Interviewer: The target is a MarR family DNA-binding transcriptional regulator from Agromyces: MSSAEEPLLEADDWTFFDGFVGMHFELARELDRRLQDDVGISQPDYGVLLTLFRTPERRLRPGALGEMMGWEKSRVSHHLTRMASRGLIERIECDTDGRGSLIVMTRLGRLAFLRATREHGRDIRTLFLDVLEPDERRAIADASARVRARIRELREAAAG

The starting nanobody, numbered sequentially along its chain, is: QVQLVESGGGLVQAGGSLRLSCTASGRDLVGENMAWFRQAPGKERDRVSAIKLDGSKIWYHDSVKGRFTISRDNAKNTVYLQMNSLKPEDTAVYYCAAWDVSPSFLFILMMYWGQGTQVTVSS

The two are predicted to dock like this:
């Protein structure tokens, strides 16, 4: 391709970026598949259960749960309804005004969460951590932190 | 290890003001999101206000809009909640939370909660 302007990215830049993004998507799909096969839940299911587990009272309003998951309101509603129909969570009435609900894990949900934590951790080690040399792990961690910091800097500058 | 420490609570008369602070210690890179929650006597813990690290998104519960203002000082790893025109129904233990959302695939959720600070608004 002939152009008056130089390309912003070289072929090697594109190869690296495509490899990184491709690795991310393939890893996510395989981890989700294994979690489903081993425990019968998806990664989003696990995320909801983990969020509840890490909350001191083990309960949250749907809106707060959605915010912590980074989900839009409609996604929260649909996903929680599906989890409830599968017996992983339930809605209980809020004591304060008789309106609204709190999300809690059921006994089945807690058992699934505990097993998932064990199996998912093993899969992360097998598929990702064990494939990397120690200095590769450090380099990825450091580079990731720098990219995230740069994005935050640029967004703060634009906001201010 | 990340620790969140709240301060600024106390007893105040209705119509008064308080400023809560929540300082994160341990690491500079904690939490893309920070928020204030509250738990009133006999009630469940509710979200009051939230802010993203870069200041691009701020949220308020309808019951506090116009009276409360959330802000952050990144240099101090601190989030503030300025509470004006306080009402008796604002009486609660106020908790700070910080978390880093990983919505993509690992759901390794870095989530921290403070111990809470008591706010009491007398009539």
């Amino acid at each position: 391709m002939s152009s008056a302007e130089e390309p912003l990215l070289e072929a090697d830049d594109w190869t690296f970026f495509d490899g990184f993004v491709g690795m991310h998507f393939e890893l996510a799909r395989e981890l989700d598949r294994r979690l489903q096969d081993d425990v019968g839940i998806s990664q989003p299911d696990y995320g909801v259960l983990l969020t509840l587990f890490r909350t001191p009272e083990r309960r949250l309003r749907p809106g707060a749960l959605g915010e912590m998951m980074g989900w839009e309101k409609s996604r929260v509603s649909h996903h929680l309804t599906r989890m409830a129909s599968r017996g992983l969570i339930e809605r209980i009435e809020c004591d304060t005004d008789g309106r609204g609900s709190l999300i809690v894990m059921t006994r089945l949900g807690r058992l699934a969460f505990l097993r998932a934590t064990r199996e998912h951790g093993r899969d992360i080690r097998t598929l990702f951590l064990d494939v990397l040399e120690p200095d590769e792990r450090r380099a990825i961690a450091d580079a990731s932190a720098r990219v995230r910091a740069r994005i935050r800097e640029l967004r703060e500058a634009a906001a201010g | 290890q990340v620790q969140l420490v709240e301060s600024g609570g106390g007893l105040v008369q209705a119509g008064g003001s308080l400023r809560l602070s929540c300082t994160a210690s341990g690491r500079d890179l904690v939490g893309e999101n920070m928020a204030w929650f509250r738990q009133a006597p006999g009630k469940e813990r509710d979200r009051v206000s939230a802010i993203k690290l870069d200041g691009s998104k701020i949220w308020y519960h309808d019951s506090v809009k116009g009276r409360f203002t959330i802000s952050r000082d990144n240099a101090k790893n601190t989030v503030y909640l300025q509470m004006n025109s306080l009402k008796p129904e604002d009486t609660a233990v106020y908790y700070c939370a910080a978390w880093d959302v990983s919505p993509s695939f690992l759901f390794i959720l870095m989530m921290y909660w403070g111990q809470g600070t008591q706010v009491t608004v007398s009539s």

Designer: All structures and outcomes here are computed rather than measured, with binding judged from predicted interfaces.

Interviewer: The first mutant is M111->L, in the binder's CDR3 loop. How does it fare?

Designer: It scores above the starting design and becomes the baseline. Leucine lies against target T51, R54 and M68, just as methionine does. Its shorter, less flexible side chain may fill that site at a lower conformational cost. The contacts themselves don't explain the gain, since elsewhere the binder loses interactions, including hydrogen bonds to target G63 and Q43.

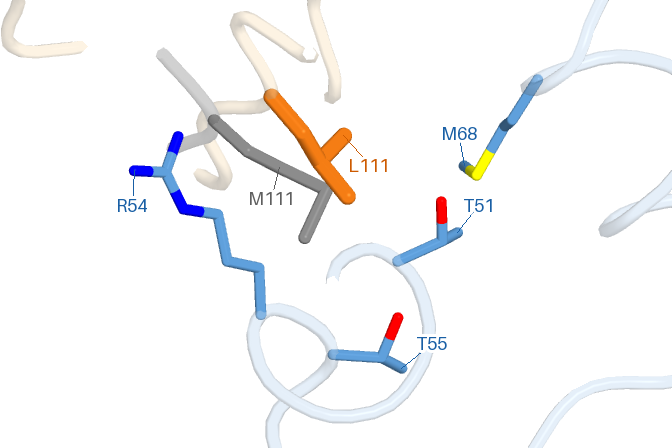
M111->L is shown with the old side chain in gray, the new one in orange, and target T51, R54, T55 and M68 in blue. Throughout, dashed lines are the polar contacts of just the one model drawn; the text follows the consensus of the predictions, so the two can differ.

Interviewer: With L111 in place, what about A50->P and L53->W in CDR2, plus F105->L and F107->M in CDR3?

Designer: Predicted affinity is about the same, so the baseline stays. Binder P50 rests more fully on target E67, and W53 reaches target R155 as well as R152. Binder L105 trades target H24 for Q43, while M107 gives up the phenylalanine's contacts with target Q43, G47 and M69. The gains and losses may cancel.

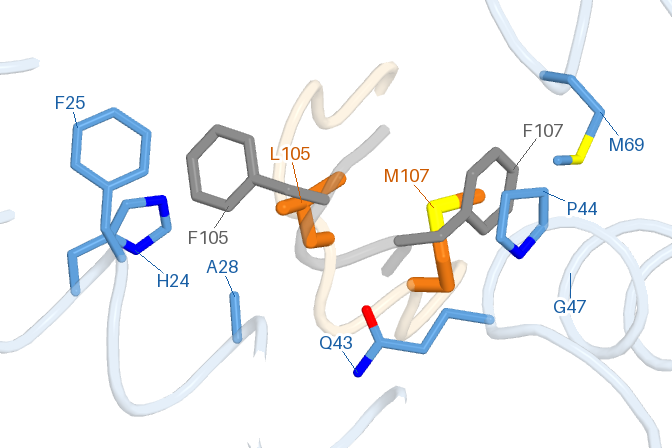
F105->L and F107->M appear with target H24, A28, Q43, G47 and M69.

Interviewer: What does I108->Y, in CDR3, do?

Designer: It scores level with the baseline and isn't kept. Neither isoleucine nor tyrosine makes a lasting contact with the target in this setting, so the added ring and hydroxyl apparently have nothing to engage.

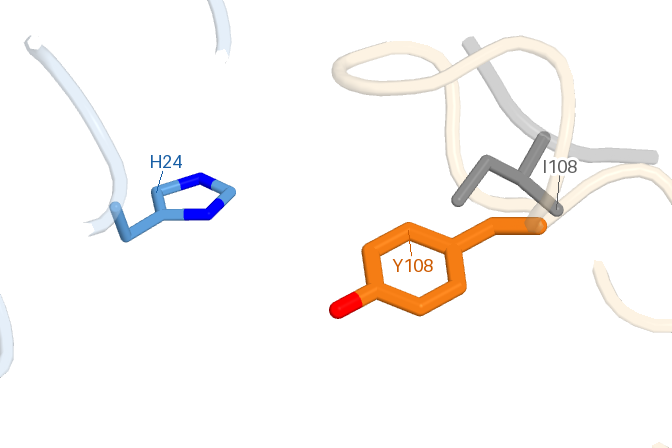
I108->Y is drawn with target H24.

Interviewer: Next is D54->G in CDR2, together with V101->A, F107->N and L109->V in CDR3.

Designer: The modelled interface is no better or worse, and the baseline holds. Binder D54 only grazes the target, so glycine removes little. Binder A101 and N107 both let go of target M69, with N107 meeting target P44 instead. Binder V109 loses the leucine's contacts with target T51 and R54 but picks up M69, which may partly compensate by keeping that hydrophobic side chain covered.

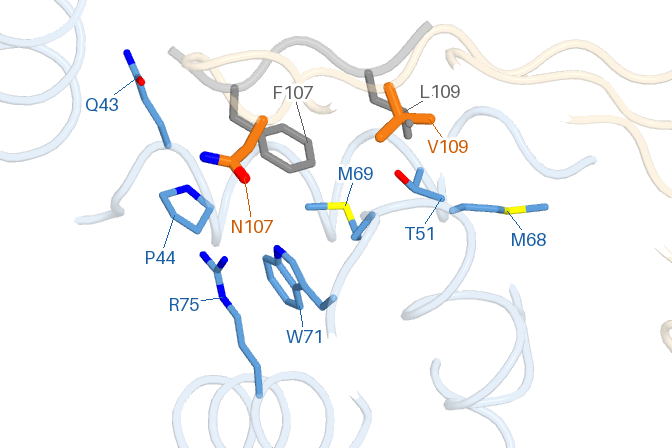
F107->N and L109->V are shown among target Q43, P44, T51 and M69.

Interviewer: And W99->V, F105->L, F107->N and L111->P, all in CDR3?

Designer: That set is predicted to destabilize the complex and is dropped. The binder shifts position. Its V99 still touches target E67 and M68, while L105 and N107 move to target L31 and Y46. Binder P111 merely brushes target R54, abandoning T51 and M68, and the salt bridge from binder D100 to target R148 breaks. Lost packing at 111 is a plausible cause, though the substitutions can't be separated.

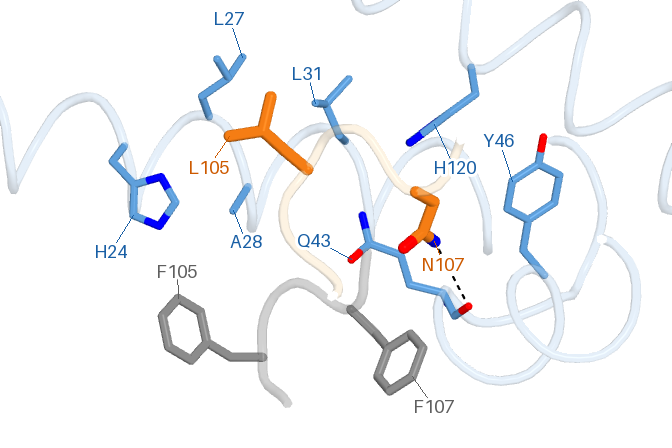
F107->N and F105->L appear with target H24, L31, Q43 and Y46, with the old binder laid onto the new pose.

Interviewer: Another CDR3 mutant combines V101->A, F105->S, L106->F and L111->E. What happens?

Designer: It scores far below the baseline. No reliable binding arrangement emerges, so I can't describe new contacts. The substitutions shrink hydrophobic groups that cover target M69, H24 and A28, and put a charge where binder L111 meets target M68. Burying a carboxylate is usually costly, but that is only one candidate explanation.

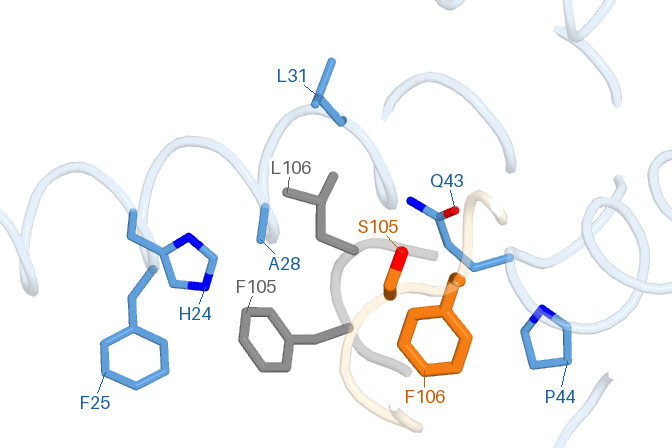
F105->S and L106->F are laid onto the earlier pose, beside target H24, A28, L31 and Q43.

Interviewer: Where does S104->L, on its own in CDR3, come out?

Designer: The modelled interface is about as good as before, and the baseline keeps its serine. Binder S104 only brushes target Q43, whereas leucine rests against target H24. The larger, nonpolar side chain finds a surface to lie on, but that one contact apparently adds too little to matter.

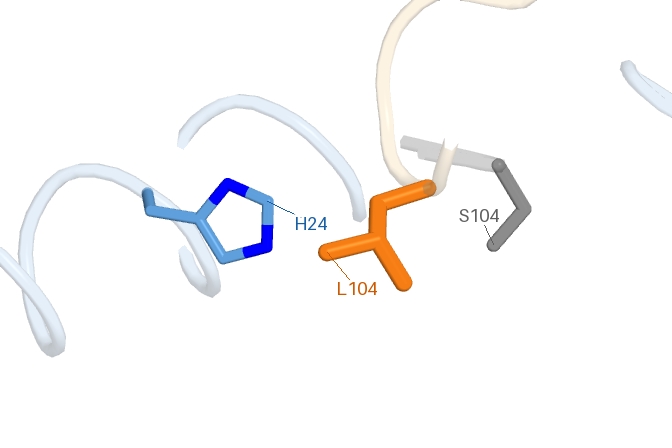
S104->L is shown beside target H24, with the old binder laid onto the new pose.

Interviewer: How about A50->G and D54->L in CDR2, with D100->G and L111->N in CDR3?

Designer: Predicted affinity is much lower than the baseline's. Glycine at binder position 100 removes salt bridges to target R148 and R152. The polar N111 keeps target R54 but loses T51 and M68. Binder K52 replaces R47 as the salt-bridge partner of target E67, and binder W113 loses its hydrogen bond to the backbone of target R54. Losses in both charge pairing and hydrophobic packing may contribute to the drop.

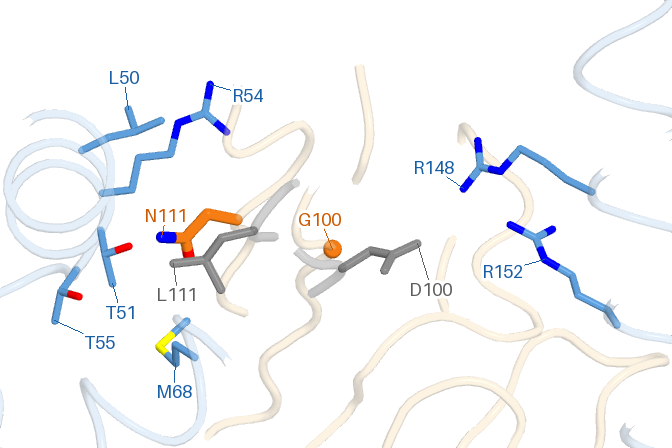
L111->N and D100->G appear with target T51, R54, M68, R148 and R152.

Interviewer: What comes of R27->L in CDR1, L53->N in CDR2, and L109->I and L111->F in CDR3?

Designer: The modelled interface deteriorates sharply, and the binder can't be placed with confidence. In the baseline, binder L53 leans on target R152, L109 on T51, and L111 on T51, R54 and M68. Phenylalanine might be too bulky at 111, or isoleucine's branching might disturb the loop, but no single cause is identifiable.

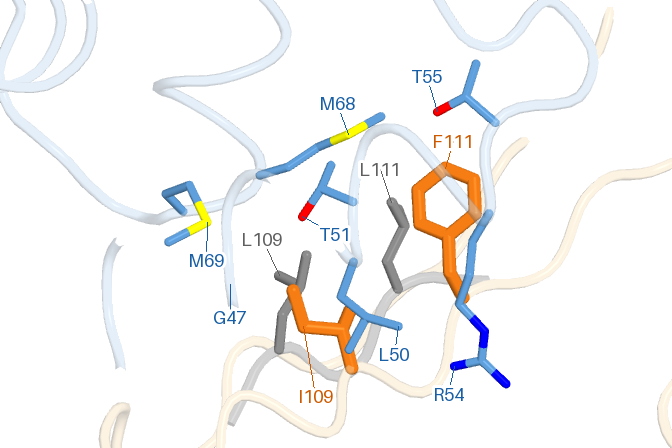
L111->F and L109->I are drawn with target T51, R54, M68 and M69.

Interviewer: Then there is E32->F in CDR1, L53->K in CDR2, and L106->F and L109->P in CDR3.

Designer: This mutant roughly ties with the baseline and isn't carried forward. Binder F32 forfeits a salt bridge to target R155, and K53 only skims target E156. Binder F106 gains a backbone hydrogen bond to target Q43, while P109 preserves the one to target R54. Contacts also move along the loop: binder F107 leaves target G47 and M69, and binder I108 settles against target Y46 and L50.

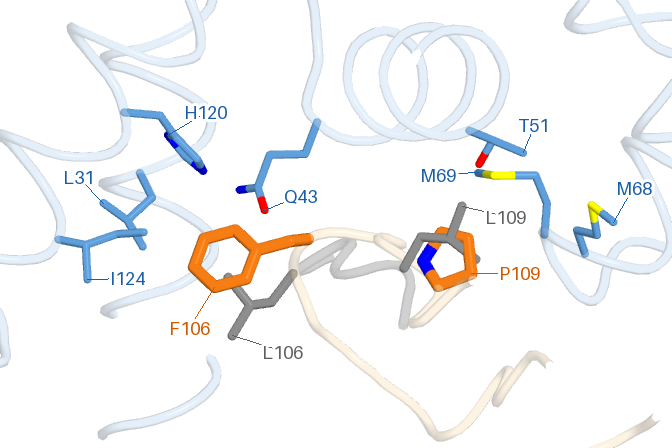
L106->F and L109->P appear with target L31, Q43, T51 and M68.

Interviewer: What if the only substitution is F105->E, in CDR3?

Designer: Predicted affinity hardly moves, leaving the baseline in place. The phenylalanine lies on target H24 and A28, whereas the glutamate forms a salt bridge with target R75. One interaction may stand in for the other, so an aromatic ring seems dispensable here.

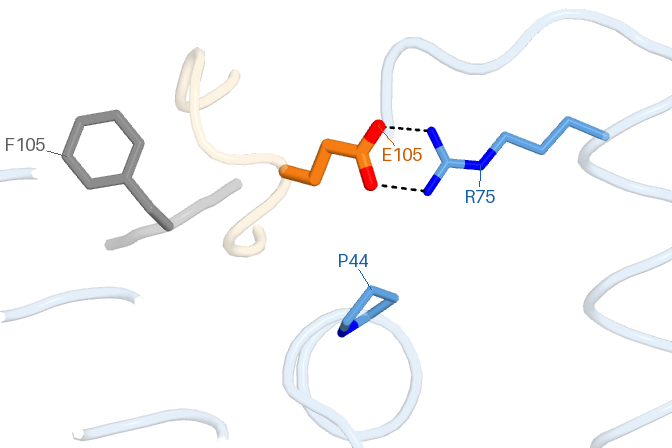
F105->E is shown with target P44 and R75, with the old binder laid onto the new pose.

Interviewer: And R27->K, in CDR1?

Designer: It scores about the same and isn't adopted. The binder's arginine sits near target R148, another positive charge, while lysine has no persistent target contact. Any repulsion relieved is apparently too small to matter.

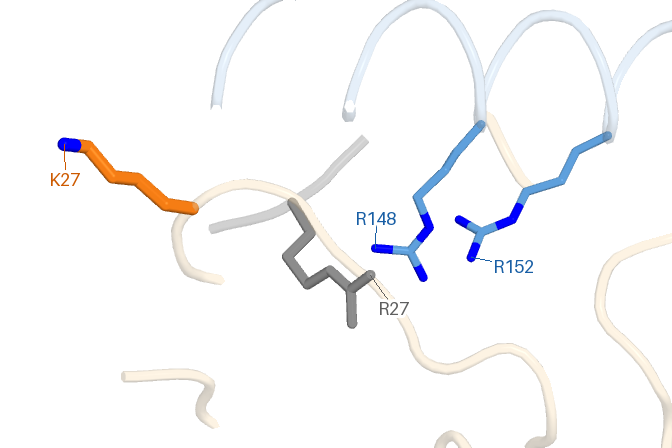
R27->K is drawn with target R148 and R152.

Interviewer: How does F107->I, in CDR3, compare?

Designer: It is predicted neither to stabilize nor to destabilize the complex, so the baseline remains. The ring's contacts with target Q43, G47 and M69 give way to a glancing touch on target I124. Methionine and asparagine also appear here in neutral mutants, suggesting that a residue can touch plenty of surface yet contribute little.

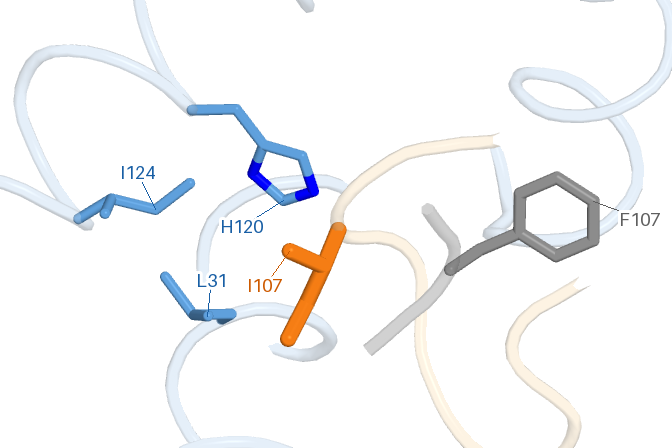
F107->I appears with target L31, H120 and I124, with the old binder laid onto the new pose.

Interviewer: What about G31->D and N33->T in CDR1, with I108->Y and L109->P in CDR3?

Designer: The modelled interface improves, and all four substitutions enter the baseline. Binder D31 forms a salt bridge with target R155 where glycine has no steady contact, while position 33 stays unengaged. Binder Y108 now nestles among target Q43, Y46, G47, L50 and H120, hydrogen-bonding to H120. Binder P109 keeps the backbone hydrogen bond to target R54 and exchanges T51 for M68 and M69.

Since I108->Y alone changes little, and both mutants containing P109 bring residue 108 onto the target, proline may shape the loop to present the tyrosine. That pairing is never isolated from the CDR1 substitutions, however.

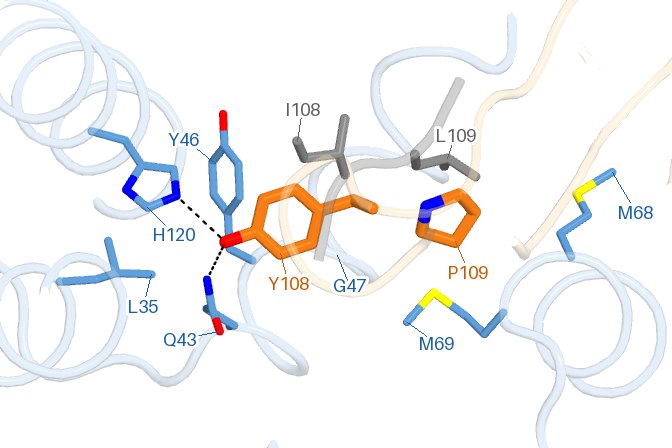
L109->P and I108->Y are shown among target Q43, Y46, G47, M68, M69 and H120.

Interviewer: On that baseline, what does L53->F in CDR2 do?

Designer: Predicted affinity is far lower. Leucine lies against target R152 and E156, but phenylalanine finds no stable contact, and binder D54 and N74 lose target A159 and E156, respectively. The ring may unsettle the fit along this helix. Bulk alone can't explain it, because tryptophan is tolerated in an earlier combination, so the surrounding substitutions probably matter.

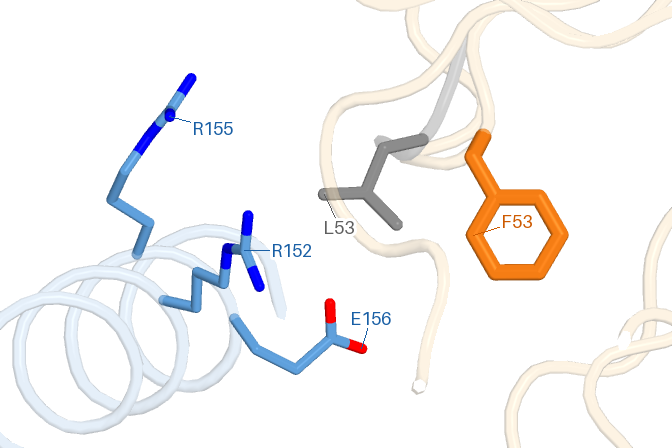
L53->F is drawn with target R152, R155 and E156.

Interviewer: And L111->A, in CDR3?

Designer: It is predicted to destabilize the complex severely, leaving no trustworthy placement of the binder. In this baseline the leucine rests on target M68, and alanine's methyl group is probably too short to fill that space. Here the loss traces to position 111 alone.

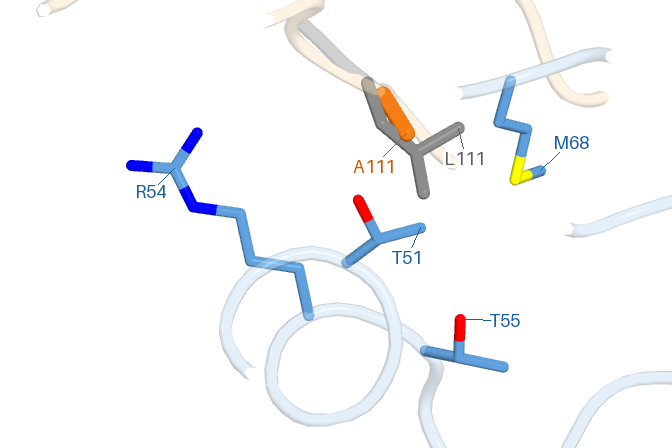
L111->A appears with target T51, R54, T55 and M68.

Interviewer: What happens with Y108->F, also in CDR3?

Designer: It scores far below the baseline. Phenylalanine retains target Y46 and L50 but loses Q43, G47 and H120, including the hydrogen bond. Farther away, binder V30 comes off target I151, and binder L53 off target R152 and E156. Only a hydroxyl is removed, so its bond to H120 likely helps seat both the ring and the wider interface.

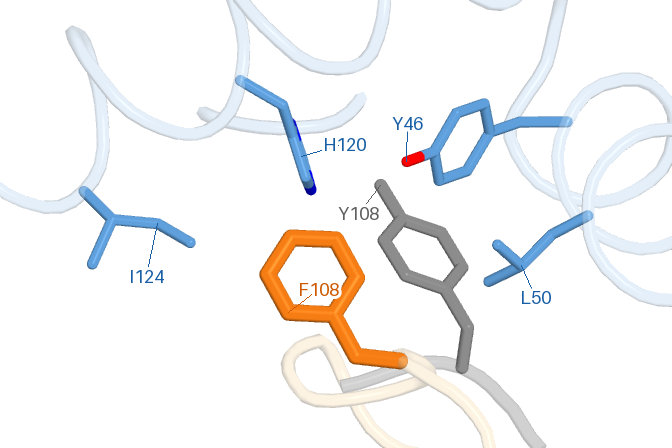
Y108->F is shown with target Y46, L50, H120 and I124, with the old binder laid onto the new pose.

Interviewer: Which design comes out best overall?

Designer: The one carrying G31->D, N33->T, I108->Y, L109->P and M111->L. It scores far above the start, with moderate confidence in its predicted interface. Its sequence is: QVQLVESGGGLVQAGGSLRLSCTASGRDLVDETMAWFRQAPGKERDRVSAIKLDGSKIWYHDSVKGRFTISRDNAKNTVYLQMNSLKPEDTAVYYCAAWDVSPSFLFYPMLYWGQGTQVTVSS

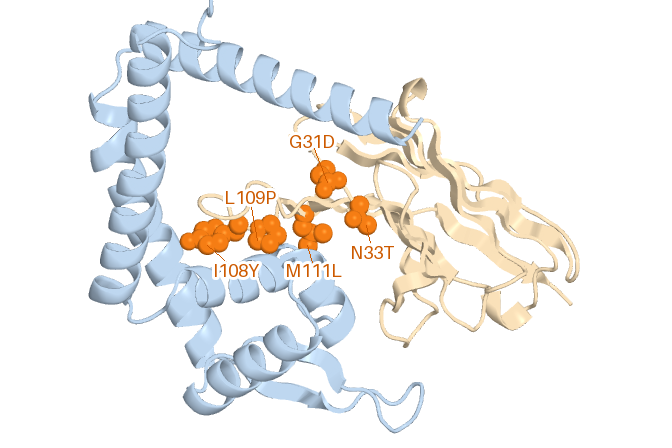
The whole complex shows the target in pale blue, the binder in pale orange, and side chains that differ from the start as orange spheres.

Interviewer: So what does this target want from a binder?

Designer: The predictions favor tyrosine at binder position 108, with its ring against target Y46 and L50 and its hydroxyl available to target H120, probably helped by proline at 109. They favor leucine at 111 against target M68 and, in the best design, leucine at 53 against target R152 and E156. An acidic side chain at 31 complements target R155, though its separate contribution is unknown.

The binder's framework also takes part, with F37 and W113 covering target M68, and E44, R45 and D46 pairing with target R59, E57 and R61, but no mutant tests those positions. Binder positions 104, 105 and 107 look tolerant, at least in the earlier baseline. The predictions argue against removing the hydroxyl at 108, placing phenylalanine at 53, or shrinking 111 to alanine. Less directly, they also disfavor proline and polar, charged or aromatic side chains at 111.